# A nanobody against a helical face of a DhaL domain

A surface that mixes carboxylates, histidines and small nonpolar patches poses a problem of balance. A binder must cover the nonpolar parts while compensating the polar groups for the water it displaces. The target here, a DhaL domain-containing protein from Streptomycetaceae, presented such a surface across its helices and adjoining loops. All structures and changes in binding were predicted by computation, not measured.

Target sequence: MDDTTPLLTAVDRLADRLRALPQSRLRAGAAAEGLALARELSARAQRLEEPGTPPRIMPDAGLFVVADQVAVAGHDLVHALERAPGGSGGGRVAQGVTEAVALVVETAGRCGV

Starting nanobody: EVQLVESGGGLVQAGGSLRLFCAASGFTISDYSMAWLRQAPGKRREWVAYISDHGNAIYADSVRDRFTISRDNAKNTVSLQMNSLKPEDTAIYFCAAGPRRRAYNYTDEDGYDHWGQGTQVTVSS

Predicted complex (target, then binder):
Amino acid sequence: MDDTTPLLTAVDRLADRLRALPQSRLRAGAAAEGLALARELSARAQRLEEPGTPPRIMPDAGLFVVADQVAVAGHDLVHALERAPGGSGGGRVAQGVTEAVALVVETAGRCGV
Amino acid sequence: EVQLVESGGGLVQAGGSLRLFCAASGFTISDYSMAWLRQAPGKRREWVAYISDHGNAIYADSVRDRFTISRDNAKNTVSLQMNSLKPEDTAIYFCAAGPRRRAYNYTDEDGYDHWGQGTQVTVSS
Repeated sequence: MDDTTPLLTAVDRLADRLRALPQSRLRAGAAAEGLALARELSARAQRLEEPGTPPRIMPDAGLFVVADQVAVAGHDLVHALERAPGGSGGGRVAQGVTEAVALVVETAGRCGV
Repeated sequence: EVQLVESGGGLVQAGGSLRLFCAASGFTISDYSMAWLRQAPGKRREWVAYISDHGNAIYADSVRDRFTISRDNAKNTVSLQMNSLKPEDTAIYFCAAGPRRRAYNYTDEDGYDHWGQGTQVTVSS
């Protein structure tokens, strides 16, 4: 089983930091960045679990929901990667983890967290 | 037969607490996302709380920090702890089950496959 722990850790850390942000920071851009990340993580999970079906778009449900959306989408992707076809032969799983971690870290930087 | 049965509703004073339960039979909730939605008199049904098959929760802003959704896969139940209740929380509360891929569309009631009959919560001032 490929190691998805770095992605899980990065997602949970970012979600916690977003939950701690005041409304002014969320409105100033952190919520938009977080939502964009949640949408990308969700799309990646959907592509793994339903290849051939266009990913559906996570809704904008308000500033204070975004941290939850990041956490749920990230965990969905972690579990999709753990269940990916090919099991231990999945160099693609390791690449998927690395790419997703990079997205999470980049988003944290854009949010100033 | 697939069923979701809500319980725990009732009359409570503003500021009080209630805990709602949802028991599933005929299917196993472990592979399902679960949600609570509510319908106040004269209003459309609105999403309240969502919990993924892995236990990650999303809450509507109106209930954030007051309500907690939980799942117990071993007992095949979902619950909603409702604290600091307000008169505007008065509604019929529905338990719903959807596919685990609901994170992209958790607010859309059309995507939930199974529904309970609802339990009334009335919050008096």

Residues are numbered sequentially along each chain, not by an antibody scheme. Every mutation was made in the binder, and each design was compared with the parent sequence, the best one up to that point.

## CDR2 and the arginines of CDR3

The first design changed asparagine 56 to histidine in CDR2. The asparagine lay against target Val72 and His75 and hydrogen-bonded to the latter. The variant was predicted to bind less strongly. His56 kept both interactions with His75 but left Val72, a loss that probably outweighed a new contact between binder Thr107 and target Pro59.

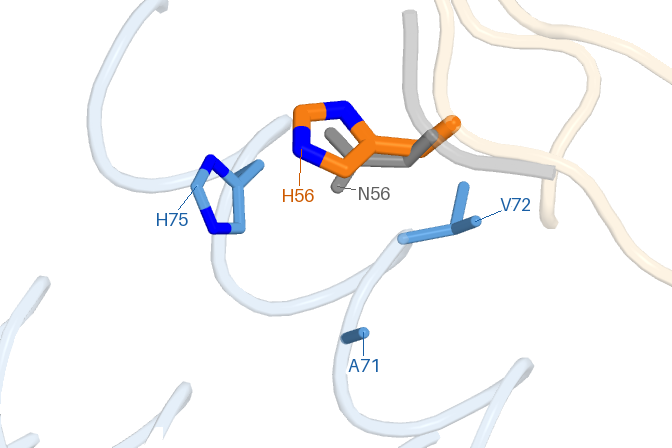
Asparagine 56 to histidine, with the old side chain gray, the new one orange, and target Ala71, Val72 and His75 blue. Throughout, dashed lines are the polar contacts of just the one model drawn; the text follows the consensus of the predictions, so the two can differ.

Arginine 101 to glycine removed a CDR3 side chain that rested on target Glu49 and formed a salt bridge with Glu50. The prediction was for little effect on binding. Gly101 only grazed target Asp76, but the backbone of binder Ala103 now hydrogen-bonded to that aspartate, and binder Arg100 settled against target Arg83, perhaps compensating.

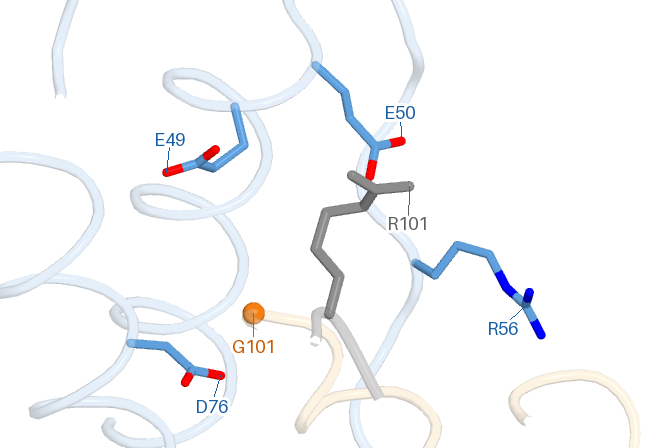
Arginine 101 to glycine, with target Glu49, Glu50, Arg56 and Asp76.

Arginine 100 to serine replaced a positive charge lying near another, target Arg83. Computed affinity was essentially unaltered. Ser100 made no lasting contact, suggesting that the repulsion had cost little.

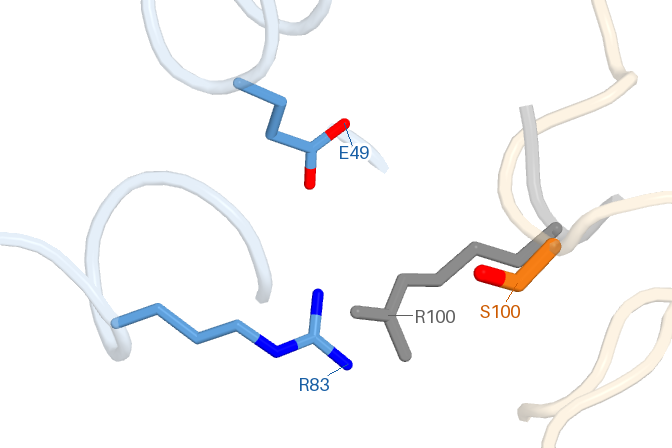
Arginine 100 to serine, with target Glu49 and Arg83.

Asparagine 56 to tyrosine revisited the position over target Val72 and His75. The modelled effect was inconsequential. Unlike histidine, tyrosine preserved both packing contacts along with the hydrogen bond, so covering Val72 seemed to matter more than side-chain size.

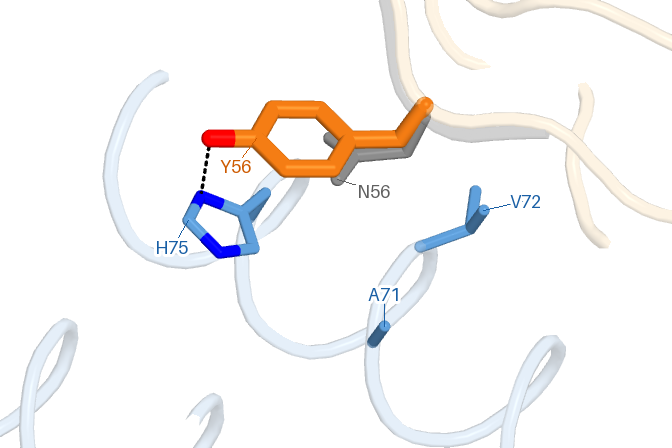
Asparagine 56 to tyrosine, with target Ala71, Val72 and His75.

Tyrosine 59 to phenylalanine altered a CDR2 residue whose backbone hydrogen-bonded to target Asp68. This variant was expected to bind about as strongly. Phe59 merely brushed target Val65 and Asp68. The bond appeared dispensable, having also vanished without penalty in the Gly101 and Tyr56 designs.

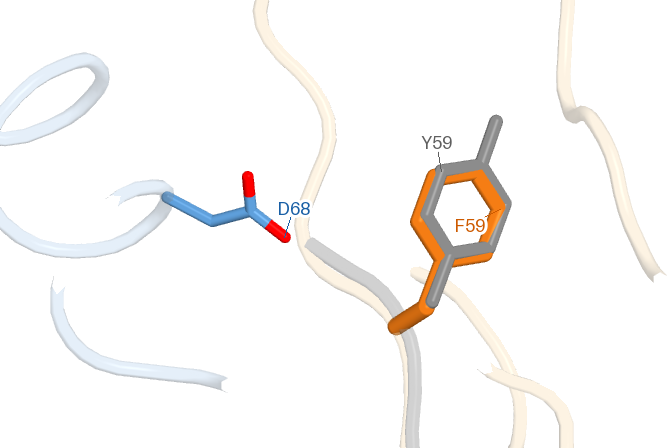
Tyrosine 59 to phenylalanine, with target Asp68.

Histidine 54 to isoleucine replaced a CDR2 ring that leaned on target His79 and hydrogen-bonded to it. The prediction was for reduced binding. Ile54 met target His75 instead, while binder Arg101 took up His79. An aliphatic side chain cannot hydrogen-bond and may have suited this polar spot poorly.

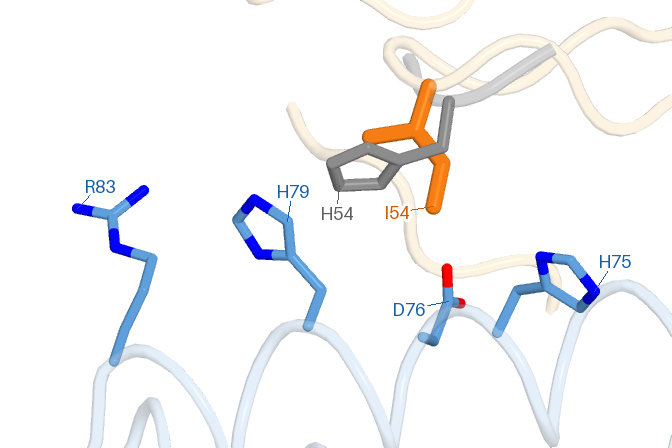
Histidine 54 to isoleucine, with target His75, Asp76, His79 and Arg83.

## CDR3 and its CDR2 neighbours

Tyrosine 104 to tryptophan enlarged a CDR3 ring lying against target Gln46 and Arg56. Predicted affinity was greatly improved, and this design became the parent sequence. Trp104 kept the same partners, its broader indole probably covering them better. Binder Tyr50 gained contact with target Val72, binder Arg101 formed a salt bridge with target Asp76, and binder Ala103 shifted from target Val72 to Met58, although binder Tyr106 stopped packing against target Gln69.

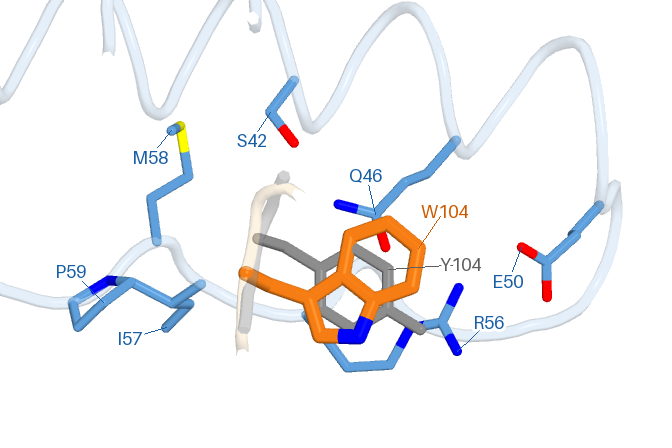
Tyrosine 104 to tryptophan, with target residues including Gln46, Arg56, Met58 and Pro59.

Arginine 100 to glutamate reversed the charge beside target Arg83. The computed verdict was strongly detrimental. Glu100 scarcely reached Arg83, and the newly gained contacts of binder Tyr50, Arg101 and Ala103 disappeared. Opposite charges produced no salt bridge here, and the loop may have been displaced.

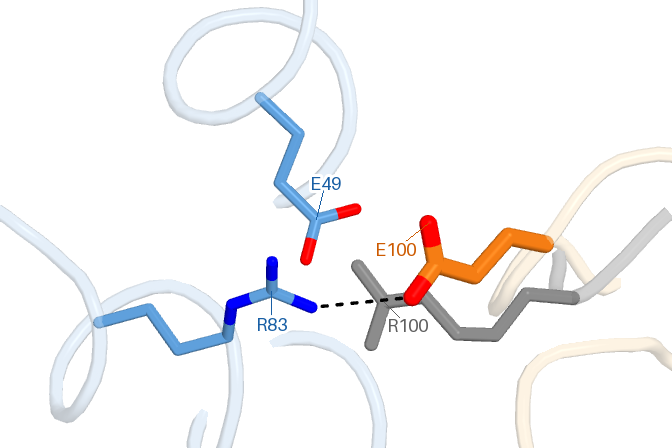
Arginine 100 to glutamate, with target Glu49 and Arg83.

The next design combined isoleucine 58 to threonine, arginine 101 to histidine and alanine 103 to leucine. The isoleucine had touched target Asp68 and Val72, the arginine had paired with target Glu49 and Asp76, and the alanine had met target Met58. The variant was predicted to bind far less strongly. It could not be placed reliably on the target, so no contact or single mutation could be blamed.

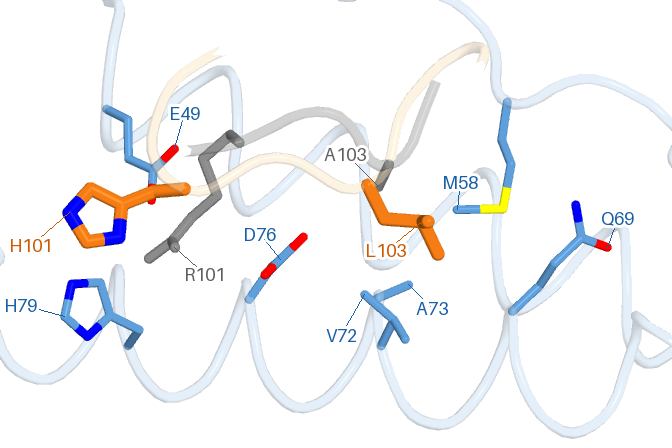
Arginine 101 to histidine and alanine 103 to leucine, with target residues including Glu49, Met58, Val72 and Asp76.

Isoleucine 58 to valine, tyrosine 59 to alanine and arginine 100 to leucine came together. The old residues had, respectively, covered target Asp68 and Val72, bonded through the backbone to Asp68, and sat near Arg83. The prediction was for sharply reduced binding. Val58 lost Val72, Ala59 only skimmed target Val65, and Leu100 had no steady partner. Binder Arg101 also lost its bridge to target Asp76. Thinner CDR2 packing was a plausible cause, though not an isolated one.

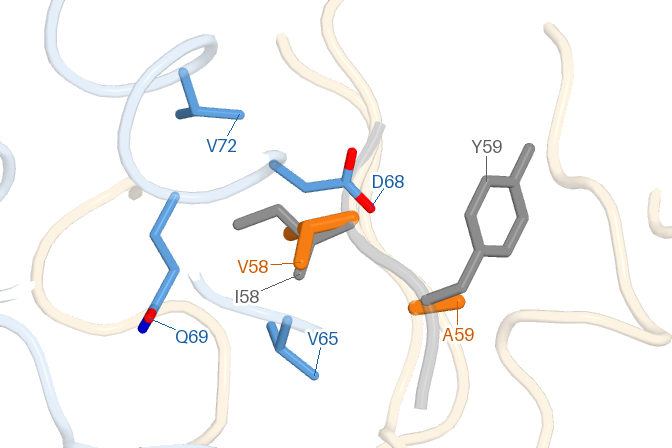
Isoleucine 58 to valine and tyrosine 59 to alanine, with target Val65, Asp68, Gln69 and Val72.

Tyrosine 106 to phenylalanine removed the hydroxyl from a CDR3 residue that lay on target Pro59 and hydrogen-bonded to Gln69. Modelled affinity was improved, and the mutation joined Trp104 in the parent sequence. Phe106 nestled against target Pro59, Ala61 and Gln69, suggesting that this patch rewarded nonpolar packing over the hydrogen bond. The contacts lost in the Glu100 design were lost here too, so their absence alone could not explain that earlier result.

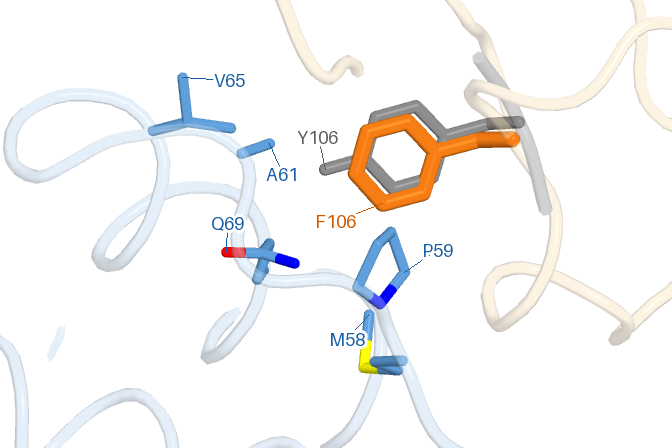
Tyrosine 106 to phenylalanine, with target Met58, Pro59, Ala61, Val65 and Gln69.

## Around target Asp76 and Arg83

Arginine 102 to lysine changed a CDR3 residue in only marginal contact with target Asp76. The predicted effect was inconsequential. Lys102 kept the charge and found no stable partner, as might be expected of a peripheral position.

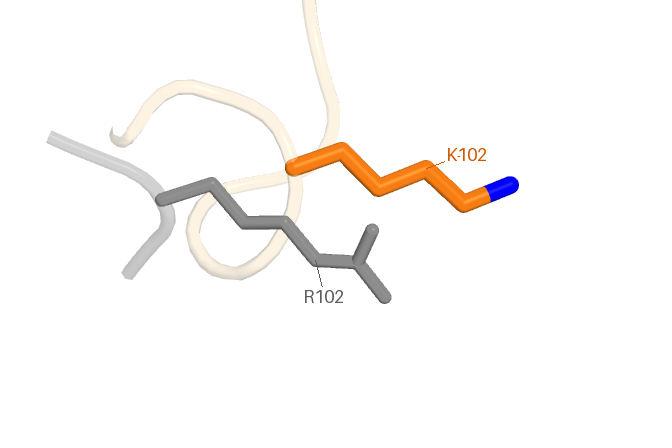
Arginine 102 to lysine, with the old binder laid onto the new pose and no target residue close enough to draw.

Arginine 100 to glutamate was then made in the Phe106 parent sequence, where the arginine still lay near target Arg83. The variant was expected to bind about as strongly. Glu100 again hardly reached Arg83. The contacts it had previously disrupted were already absent, which may be why the same mutation behaved differently in this background.

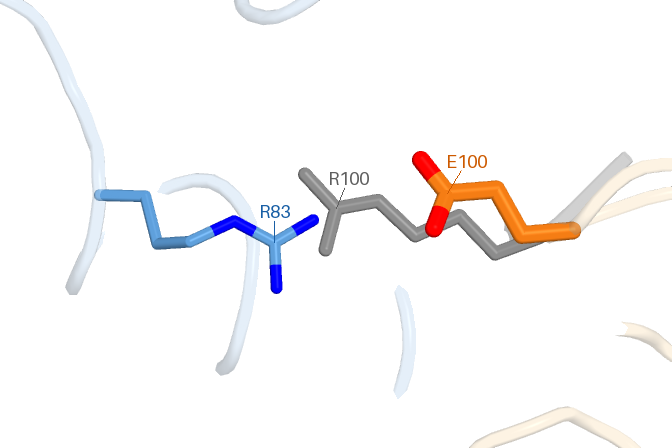
Arginine 100 to glutamate, with target Arg83.

Another design joined tyrosine 50 to arginine, tyrosine 59 to arginine and arginine 101 to serine. Tyr50 had grazed target Val72, the Tyr59 backbone had bonded to target Asp68, and Arg101 had touched target Asp76 while pairing with Glu49. The prediction was for much weaker binding. Both new arginines made only glancing contacts, while Ser101 hydrogen-bonded to target Glu50 and binder His54 to target His79. The lost salt bridge may have contributed, but glycine had earlier been tolerated at 101, and the tyrosine replacements could equally have been responsible.

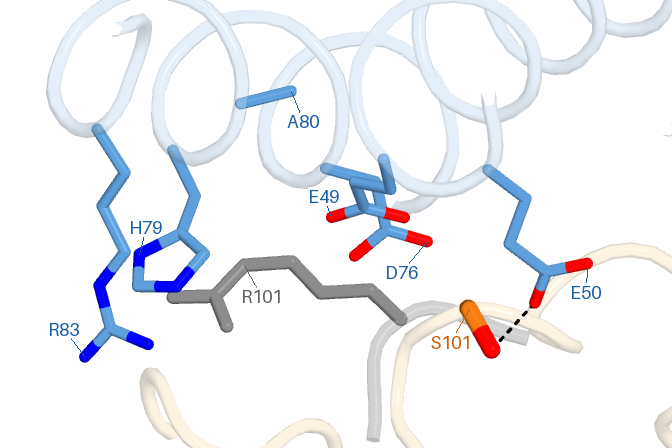
Arginine 101 to serine, with target residues including Glu49, Glu50, Asp76 and His79.

Aspartate 31 to asparagine, histidine 54 to threonine and arginine 100 to glycine were also combined. Asp31, in CDR1, had no steady contact, His54 rested on target His79, and Arg100 lay near target Arg83. Computed affinity was improved, and all three entered the parent sequence. Thr54 stayed against His79, while Asn31 and Gly100 had no lasting partners. Binder Tyr50 regained target Val72, and binder Arg101 its bridge to target Asp76. A small polar residue at 54 or a more flexible CDR3 might have helped, but the effects could not be separated.

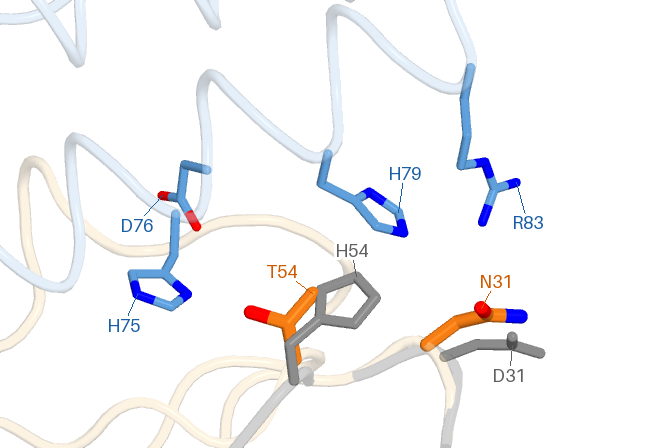
Histidine 54 to threonine and aspartate 31 to asparagine, with target His75, Asp76, His79 and Arg83.

Alanine 103 to glycine trimmed a residue in light contact with target Ser42, Met58, Pro59, Val72 and Asp76. The modelled verdict was detrimental. Gly103 no longer reached Ser42 or Pro59, although binder Trp104 gained contact with Met58. The methyl group had probably filled a small space or steadied the loop.

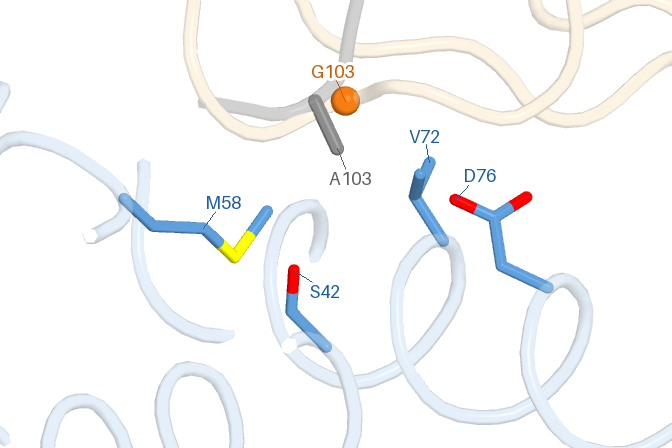
Alanine 103 to glycine, with target Ser42, Met58, Val72 and Asp76.

## The interface as a whole

The best design carried Asn31, Thr54, Gly100, Trp104 and Phe106. It was predicted to bind far better than the starting nanobody, with a confidently modelled interface.

Final sequence: EVQLVESGGGLVQAGGSLRLFCAASGFTISNYSMAWLRQAPGKRREWVAYISDTGNAIYADSVRDRFTISRDNAKNTVSLQMNSLKPEDTAIYFCAAGPGRRAWNFTDEDGYDHWGQGTQVTVSS

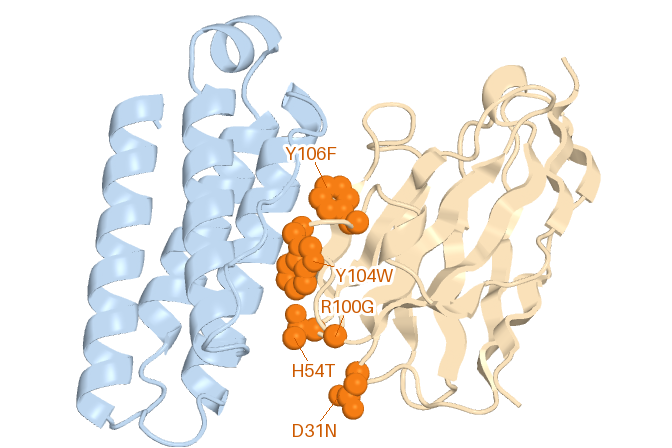
The final complex, with the target pale blue, the binder pale orange and the side chains that differ from the start as orange spheres.

The predictions favored two aromatic anchors in CDR3: a broad ring at 104 against target Gln46 and Arg56, and a nonpolar ring at 106 against target Pro59, Ala61 and Gln69. Nearby, alanine was preferred to glycine at 103, and binder Arg101 paired with target Glu49 and Asp76, although it had been replaceable at the start. Neither 100 nor 102 required arginine.

In CDR2, the favored arrangement placed a polar residue at 54 against target His79, a residue at 56 that both covered target Val72 and hydrogen-bonded to His75, and binder Tyr50 and Ile58 over that same valine. Framework residues Asp61 and Arg64, never varied, lay against target Phe64, with the arginine also bridging to target Asp68.

The predictions argued against histidine at 56, isoleucine at 54, and combined mutations that disturbed binder Tyr50 or Ile58 along with CDR3. Glutamate at 100 was neutral at best, despite the positive charge nearby on the target.